Client: The target is EptO, a GspS family type II secretion pilot lipoprotein from Escherichia coli: STVPPSEQLEKMASIVSATRYLKMRCNRSDLPDEQSILNVANRIAIGKGWQSLTQEDIRKHSDDIYVRLTRDSTPEYIKCREFNRRLVPFIGELLARGRG

The starting nanobody is: QVQLQESGGGLVQPGGSLRLSCTASESISSFRAMGWYRQISGKERELVARIQISYFFTDYSDSVKGRFTITRDNTKNTVYLQMNSLKRGDTAVYYCNAERYRSDKRYDIWGQGTQVTVSS

Predicted starting complex, target first:
């Protein structure tokens, strides 16, 4: 079964937004800037065959998700713990690219 | 005061499919997560699937991975559980759950449950 484009966007934008949250709110200053995050997210989307997504679409949707994350009443330490756990593979890609 | 209404349960043969729905009596944007737990007769209630409301992260128990899919429609205040390739071991009462935090405390809201029976 094929993942519909709207779900493809939601998944990638969530990864981007959660990574930005780690950088801005969870003391992960080691993470690179937003453009680097978007470049890696876009590369992963292409590798999954999700070629209809553009970086601009991902960026715009990730901004919307980020607003929701900041308004979410879940304690910040829980969000930070969850995102650090869930994003291990993605962060690995980010940091490997930053070295190269 | 928040109420969760489940629907979609029933009797199905092994290998069959069912789609469960859970509709909240208010906007689900206030919840951290919604999901499904099940209680197999004689056992404790266990997580089946959970979806975060503000972002698209999901959790599945190992026993259902690859067979069940949780989705949400925020405009309808509804979460869905698509259950494919059903096995006799999936027979259980399935409960909708919603969770949120207030003053650093977790609050859980439960539906009444819907019976799923997998039998030939």
């Amino acid at each position: 079964s094929t993942v519909p484009p709207s779900e493809q966007l939601e998944k990638m934008a969530s990864i981007v937004s959660a990574t930005r949250y780690l950088k801005m709110r969870c003391n992960r200053s080691d993470l690179p800037d937003e453009q680097s995050i978007l470049n890696v997210a876009n590369r992963i989307a292409i590798g999954k065959g999700w070629q209809s997504l553009t970086q601009e679409d991902i960026r715009k949707h990730s901004d919307d998700i980020y607003v929701r994350l900041t308004r979410d009443s879940t304690p910040e330490y829980i969000k930070c713990r969850e995102f650090n756990r869930r994003l291990v593979p993605f962060i690995g890609e980010l940091l490997a690219r930053g070295r190269g | 005061q928040v109420q969760l209404q489940e629907s979609g349960g029933g009797l199905v043969q092994p290998g069959g499919s069912l789609r469960l729905s859970c509709t909240a009596s208010e906007s689900i944007s206030s919840f951290r997560a919604m999901g499904w737990y099940r209680q197999i007769s004689g056992k404790e209630r266990e997580l089946v699937a959970r979806i975060q409301i503000s972002y698209f992260f999901t959790d599945y128990s190992d026993s259902v991975k690859g067979r069940f899919t949780i989705t949400r429609d925020n405009t309808k205040n509804t979460v869905y559980l698509q259950m494919n390739s059903l096995k006799r071991g999936d027979t259980a009462v399935y409960y909708c759950n919603a969770e949120r935090y207030r003053s650093d405390k977790r609050y859980d809201i439960w539906g009444q449950g819907t019976q799923v029976t997998v039998s030939s």

Consultant: Every structure and outcome here is computed, not measured, and rests on how a prediction model rates the interface.

Client: Numbering each chain sequentially, the first trial puts asparagine in place of the binder's Asp104, a CDR3 residue resting against target Pro75. What happens?

Consultant: Predicted binding is about the same, so aspartate stays. Asparagine also rests on Pro75, suggesting that the charge is dispensable.

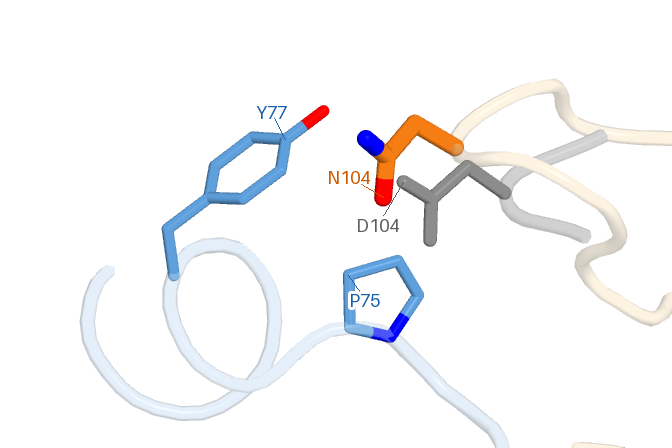
Asparagine (orange) in place of Asp104 (gray), with target Pro75 and Tyr77 in blue. Dashes in these pictures mark polar contacts in a single prediction; some don't hold up in repeat predictions, and the text doesn't count them.

Client: And valine in place of the same Asp104?

Consultant: That is a predicted loss. Valine only grazes Pro75, so its branched, nonpolar side chain may suit this spot poorly.

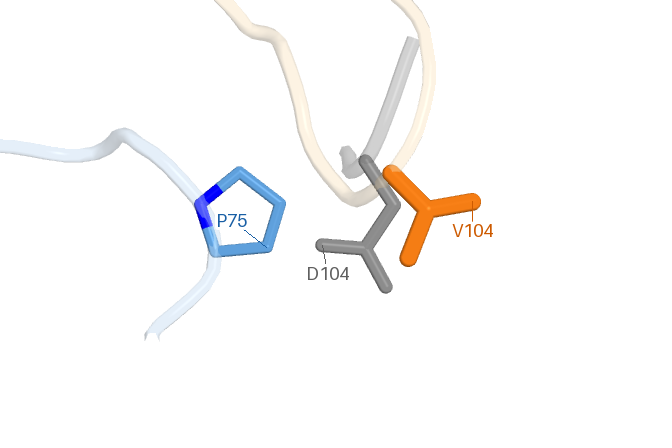
Valine in place of Asp104, beside target Pro75.

Client: In CDR2, Phe57 nestles against target Ser14, Ile15, Ala18, Phe83 and Arg86. What about isoleucine in its place?

Consultant: The mutation is predicted to diminish binding. Of those partners only Arg86 remains, and binder Arg72 ends up near the like-charged target Arg68. Isoleucine probably cannot fill this largely hydrophobic site as the ring does.

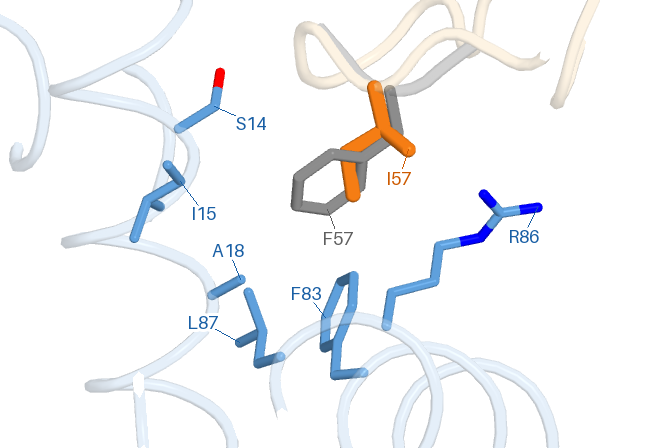
Isoleucine in place of Phe57, with target Ser14, Ile15, Ala18, Phe83 and Arg86.

Client: Tyr101 in CDR3 makes a backbone hydrogen bond to target Ser73 and lies against Thr74, Pro75 and Ile78. How does lysine fare in its place?

Consultant: It brings a predicted loss. Lysine forms a salt bridge with target Asp72 but retains only Thr74 of the old partners. Binder Arg32 and Asp104 also lose Thr74 and Pro75, respectively. The charge pair apparently cannot repay the lost packing.

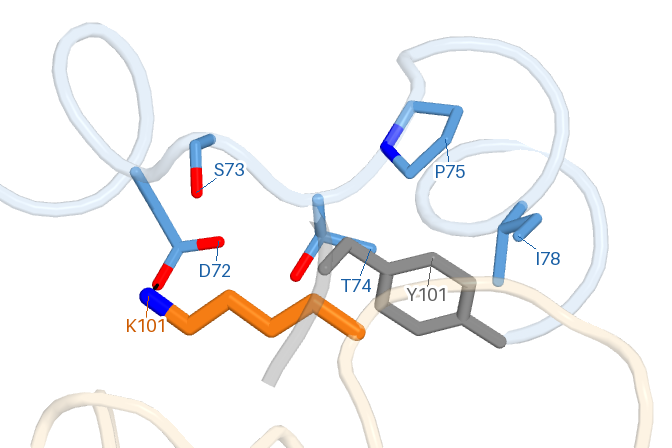
Lysine in place of Tyr101, with target Asp72, Ser73, Thr74, Pro75 and Ile78.

Client: What about tyrosine in place of Phe56? This CDR2 ring lies along target Glu7, Glu10 and Lys11, with a backbone hydrogen bond to Ser14.

Consultant: A predicted gain makes this the running best. The contacts are unchanged and don't explain it, though a hydroxyl may suit such charged surroundings.

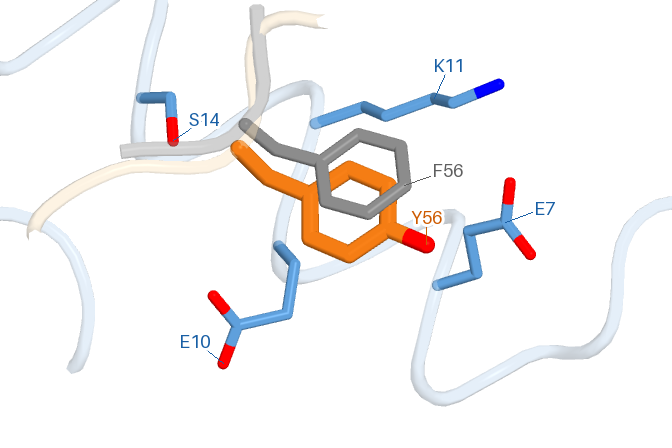
Tyrosine in place of Phe56, with target Glu7, Glu10, Lys11 and Ser14.

Client: With Tyr56 carried forward, what does proline do in place of binder Phe57, the ring against target Ala18 and Phe83?

Consultant: The predicted loss is large, and no reliable binding arrangement emerges. Proline removes the ring and constrains the backbone, and either could upset CDR2.

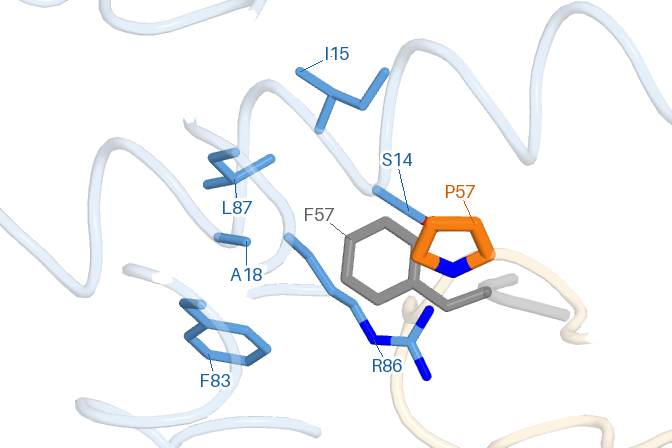
Proline in place of Phe57, laid onto the earlier design's pose near target Ile15, Ala18 and Phe83.

Client: And isoleucine in place of binder Tyr101, on the target's Ser73 to Pro75 loop and Ile78?

Consultant: It is predicted to diminish binding. The same contacts persist, leaving the cause unclear; perhaps a flat ring fits this surface better than a branched chain.

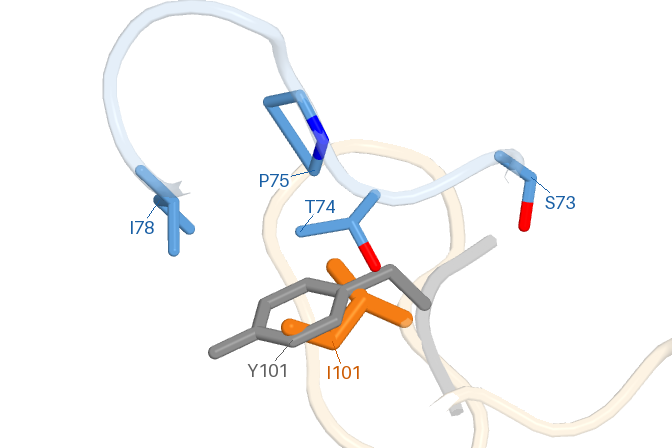
Isoleucine in place of Tyr101, with target Ser73, Thr74, Pro75 and Ile78.

Client: Ser30 in CDR1 just brushes target Ser73. What comes of glutamine in its place?

Consultant: The prediction hardly moves, and serine stays. Glutamine finds no lasting partner, while binder Ser54 loses a hydrogen bond to target Asp72, seemingly at little cost.

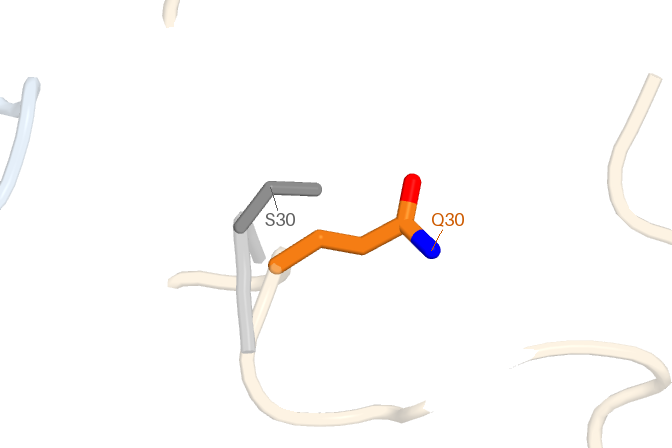
Glutamine in place of Ser30, with no target residue close enough to draw.

Client: What about phenylalanine in place of Asp59, the CDR2 residue salt-bridged to target Arg86?

Consultant: This is predicted to diminish binding sharply. The nanobody can no longer be placed with confidence. Losing the charge pair, adding bulk or both could be responsible.

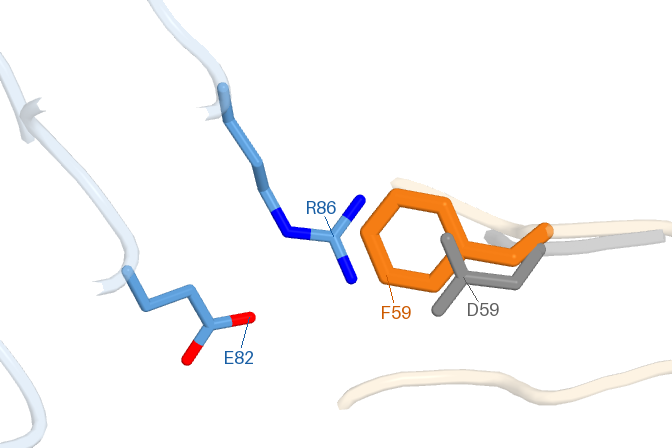
Phenylalanine in place of Asp59, laid onto the earlier design's pose near target Glu82 and Arg86.

Client: Gln52 in CDR2 makes only glancing contact with target Glu82 and Arg86. Does alanine in its place matter?

Consultant: It is predicted to boost binding and joins Tyr56 in the running best. Alanine has no consistent target contact, but binder Tyr55 gains a hydrogen bond to Glu82. Trimming the side chain may give that pair room to meet.

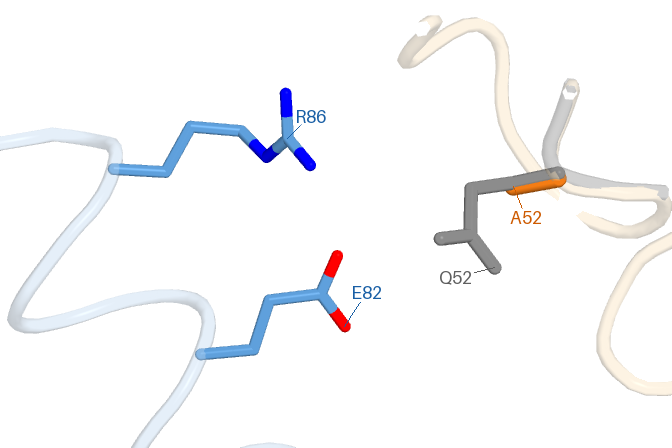
Alanine in place of Gln52, with target Glu82 and Arg86.

Client: How about tyrosine in place of binder Phe57, at the site lined by target Ala18, Phe83 and Arg86?

Consultant: A large predicted loss follows. The binder shifts, and tyrosine touches only Arg86. The site probably lacks either room or a hydrogen-bond partner for the hydroxyl.

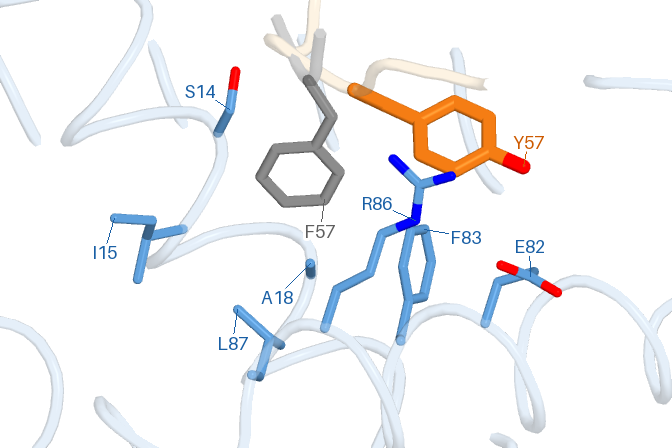
Tyrosine in place of Phe57, with target Ser14, Ile15, Ala18, Phe83 and Arg86.

Client: And leucine in place of binder Asp104, against target Pro75?

Consultant: The result is a steep predicted loss. Leucine still meets Pro75, so the contacts offer no explanation. With asparagine tolerated and valine unfavorable, the position seems to prefer a small polar residue.

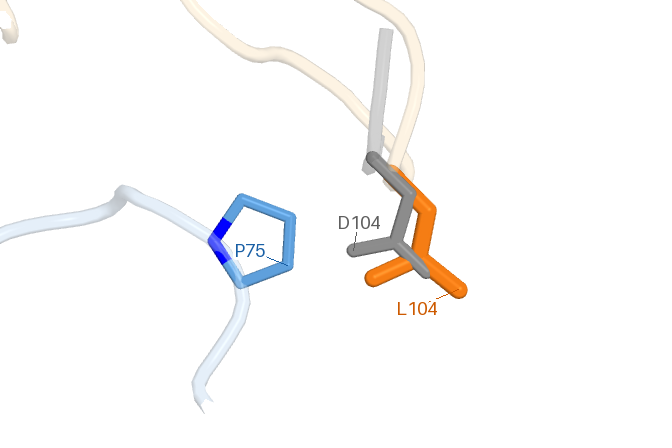
Leucine in place of Asp104, beside target Pro75.

Client: Binder Tyr56 lies along target Glu7, Glu10 and Lys11 and bonds to Ser14 through the backbone. What does aspartate do in its place?

Consultant: It gives a predicted loss. Aspartate adds a salt bridge to Lys11 and keeps the other contacts except Glu7, while binder Arg72 gains a salt bridge to Glu10. The ring's broad surface seems worth more than those charge pairs, and the nearby glutamates may repel aspartate.

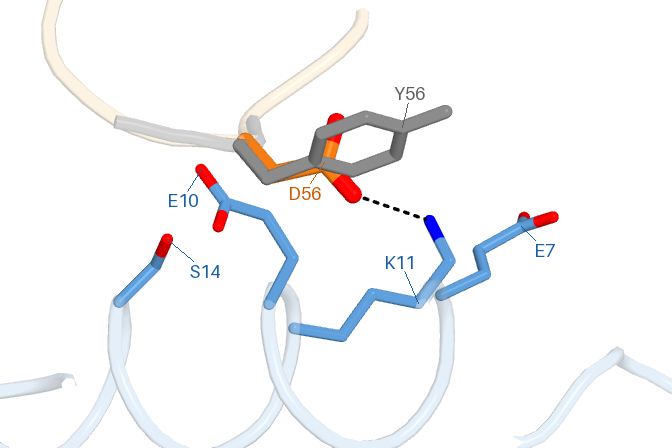
Aspartate in place of Tyr56, with target Glu7, Glu10, Lys11 and Ser14.

Client: Arg100 in CDR3 has no stable partner on the target. What about threonine in its place?

Consultant: That is a predicted gain, and the running best takes it on. Threonine hydrogen-bonds to target Ser73, which also gains backbone hydrogen bonding with binder Ser30. Binder Arg32 reaches target Ile78, although Phe57 loses target Ile15. The shorter side chain plausibly lets the target loop settle against CDR1 and CDR3.

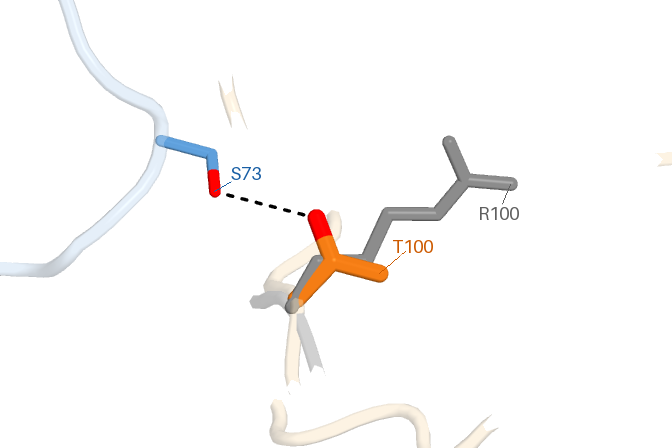
Threonine in place of Arg100, beside target Ser73.

Client: Binder Tyr101 now covers target Ser73, Thr74, Pro75 and Ile78, keeping its backbone hydrogen bond. And with phenylalanine in its place?

Consultant: Predicted binding holds level, so tyrosine stays. Phenylalanine preserves those contacts, though binder Arg32 loses Ile78. Given the lysine and isoleucine results, the ring appears to matter more than the hydroxyl.

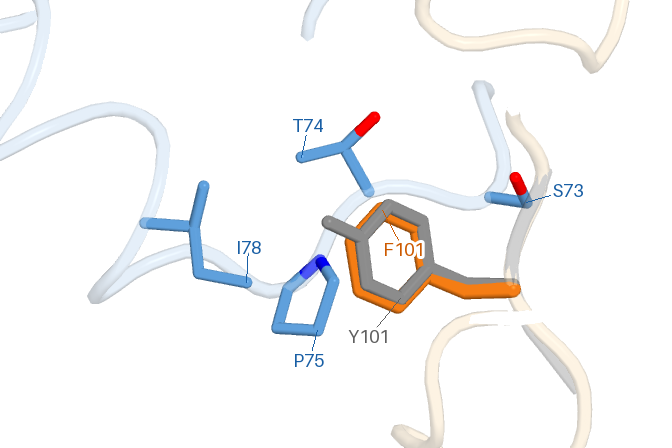
Phenylalanine in place of Tyr101, with target Ser73, Thr74, Pro75 and Ile78.

Client: Ser54 in CDR2 touches target Arg68 and Leu69, hydrogen-bonding to Asp72 and, through the backbone, to Arg68. What follows from glycine in its place?

Consultant: Glycine is predicted to diminish binding. It retains only the backbone bond. Binder Ser30 and Arg32 lose target Ser73 and Ile78, respectively, and binder Arg50 nears the like-charged target Arg86, though Phe57 regains target Ile15. Serine probably steadies the interface beyond its own contacts.

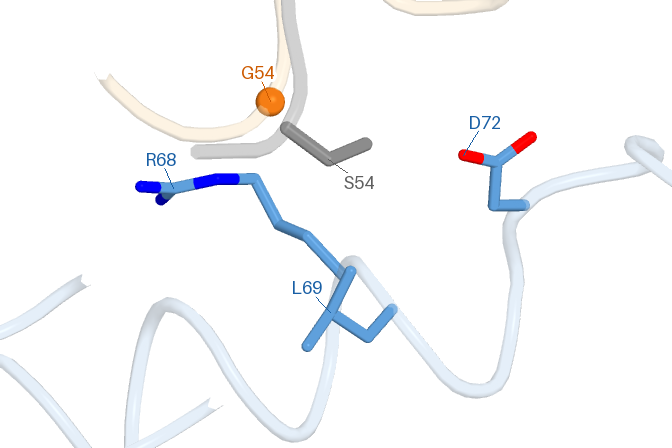
Glycine in place of Ser54, with target Arg68, Leu69 and Asp72.

Client: Which design is best overall?

Consultant: The one with alanine in place of Gln52, tyrosine in place of Phe56 and threonine in place of Arg100. It shows a large predicted gain over the start, with a confidently modelled interface.

Its sequence is: QVQLQESGGGLVQPGGSLRLSCTASESISSFRAMGWYRQISGKERELVARIAISYYFTDYSDSVKGRFTITRDNTKNTVYLQMNSLKRGDTAVYYCNAETYRSDKRYDIWGQGTQVTVSS

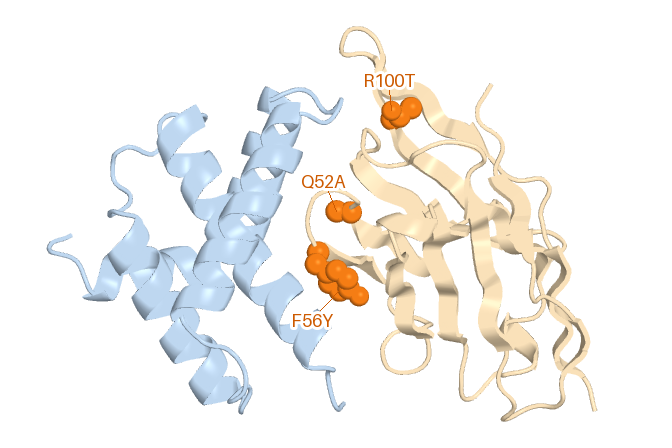
The whole final complex, with the target pale blue, the binder pale orange and the mutated side chains as orange spheres.

Client: What does this target want from a binder?

Consultant: The predictions favor an aromatic CDR2 against the target's helices: Tyr55 on Leu69, Glu82 and Phe83, Tyr56 along Glu7, Glu10 and Lys11, and Phe57 against Ala18 and Phe83. Beside them, binder Asp59 and Arg32 pair with target Arg86 and Glu82, and a small residue suits binder position 52.

For the target's Asp72 to Pro75 loop, they favor small hydrogen-bonding side chains at binder positions 54 and 100, tyrosine or phenylalanine at 101, and aspartate or asparagine at 104.

They argue against replacing Phe57, even with tyrosine, and against glycine at 54, phenylalanine at 59, isoleucine at 101 or aliphatic side chains at 104. Trading the ring at 56 or 101 for a charged residue is also a predicted loss, even when a new salt bridge forms.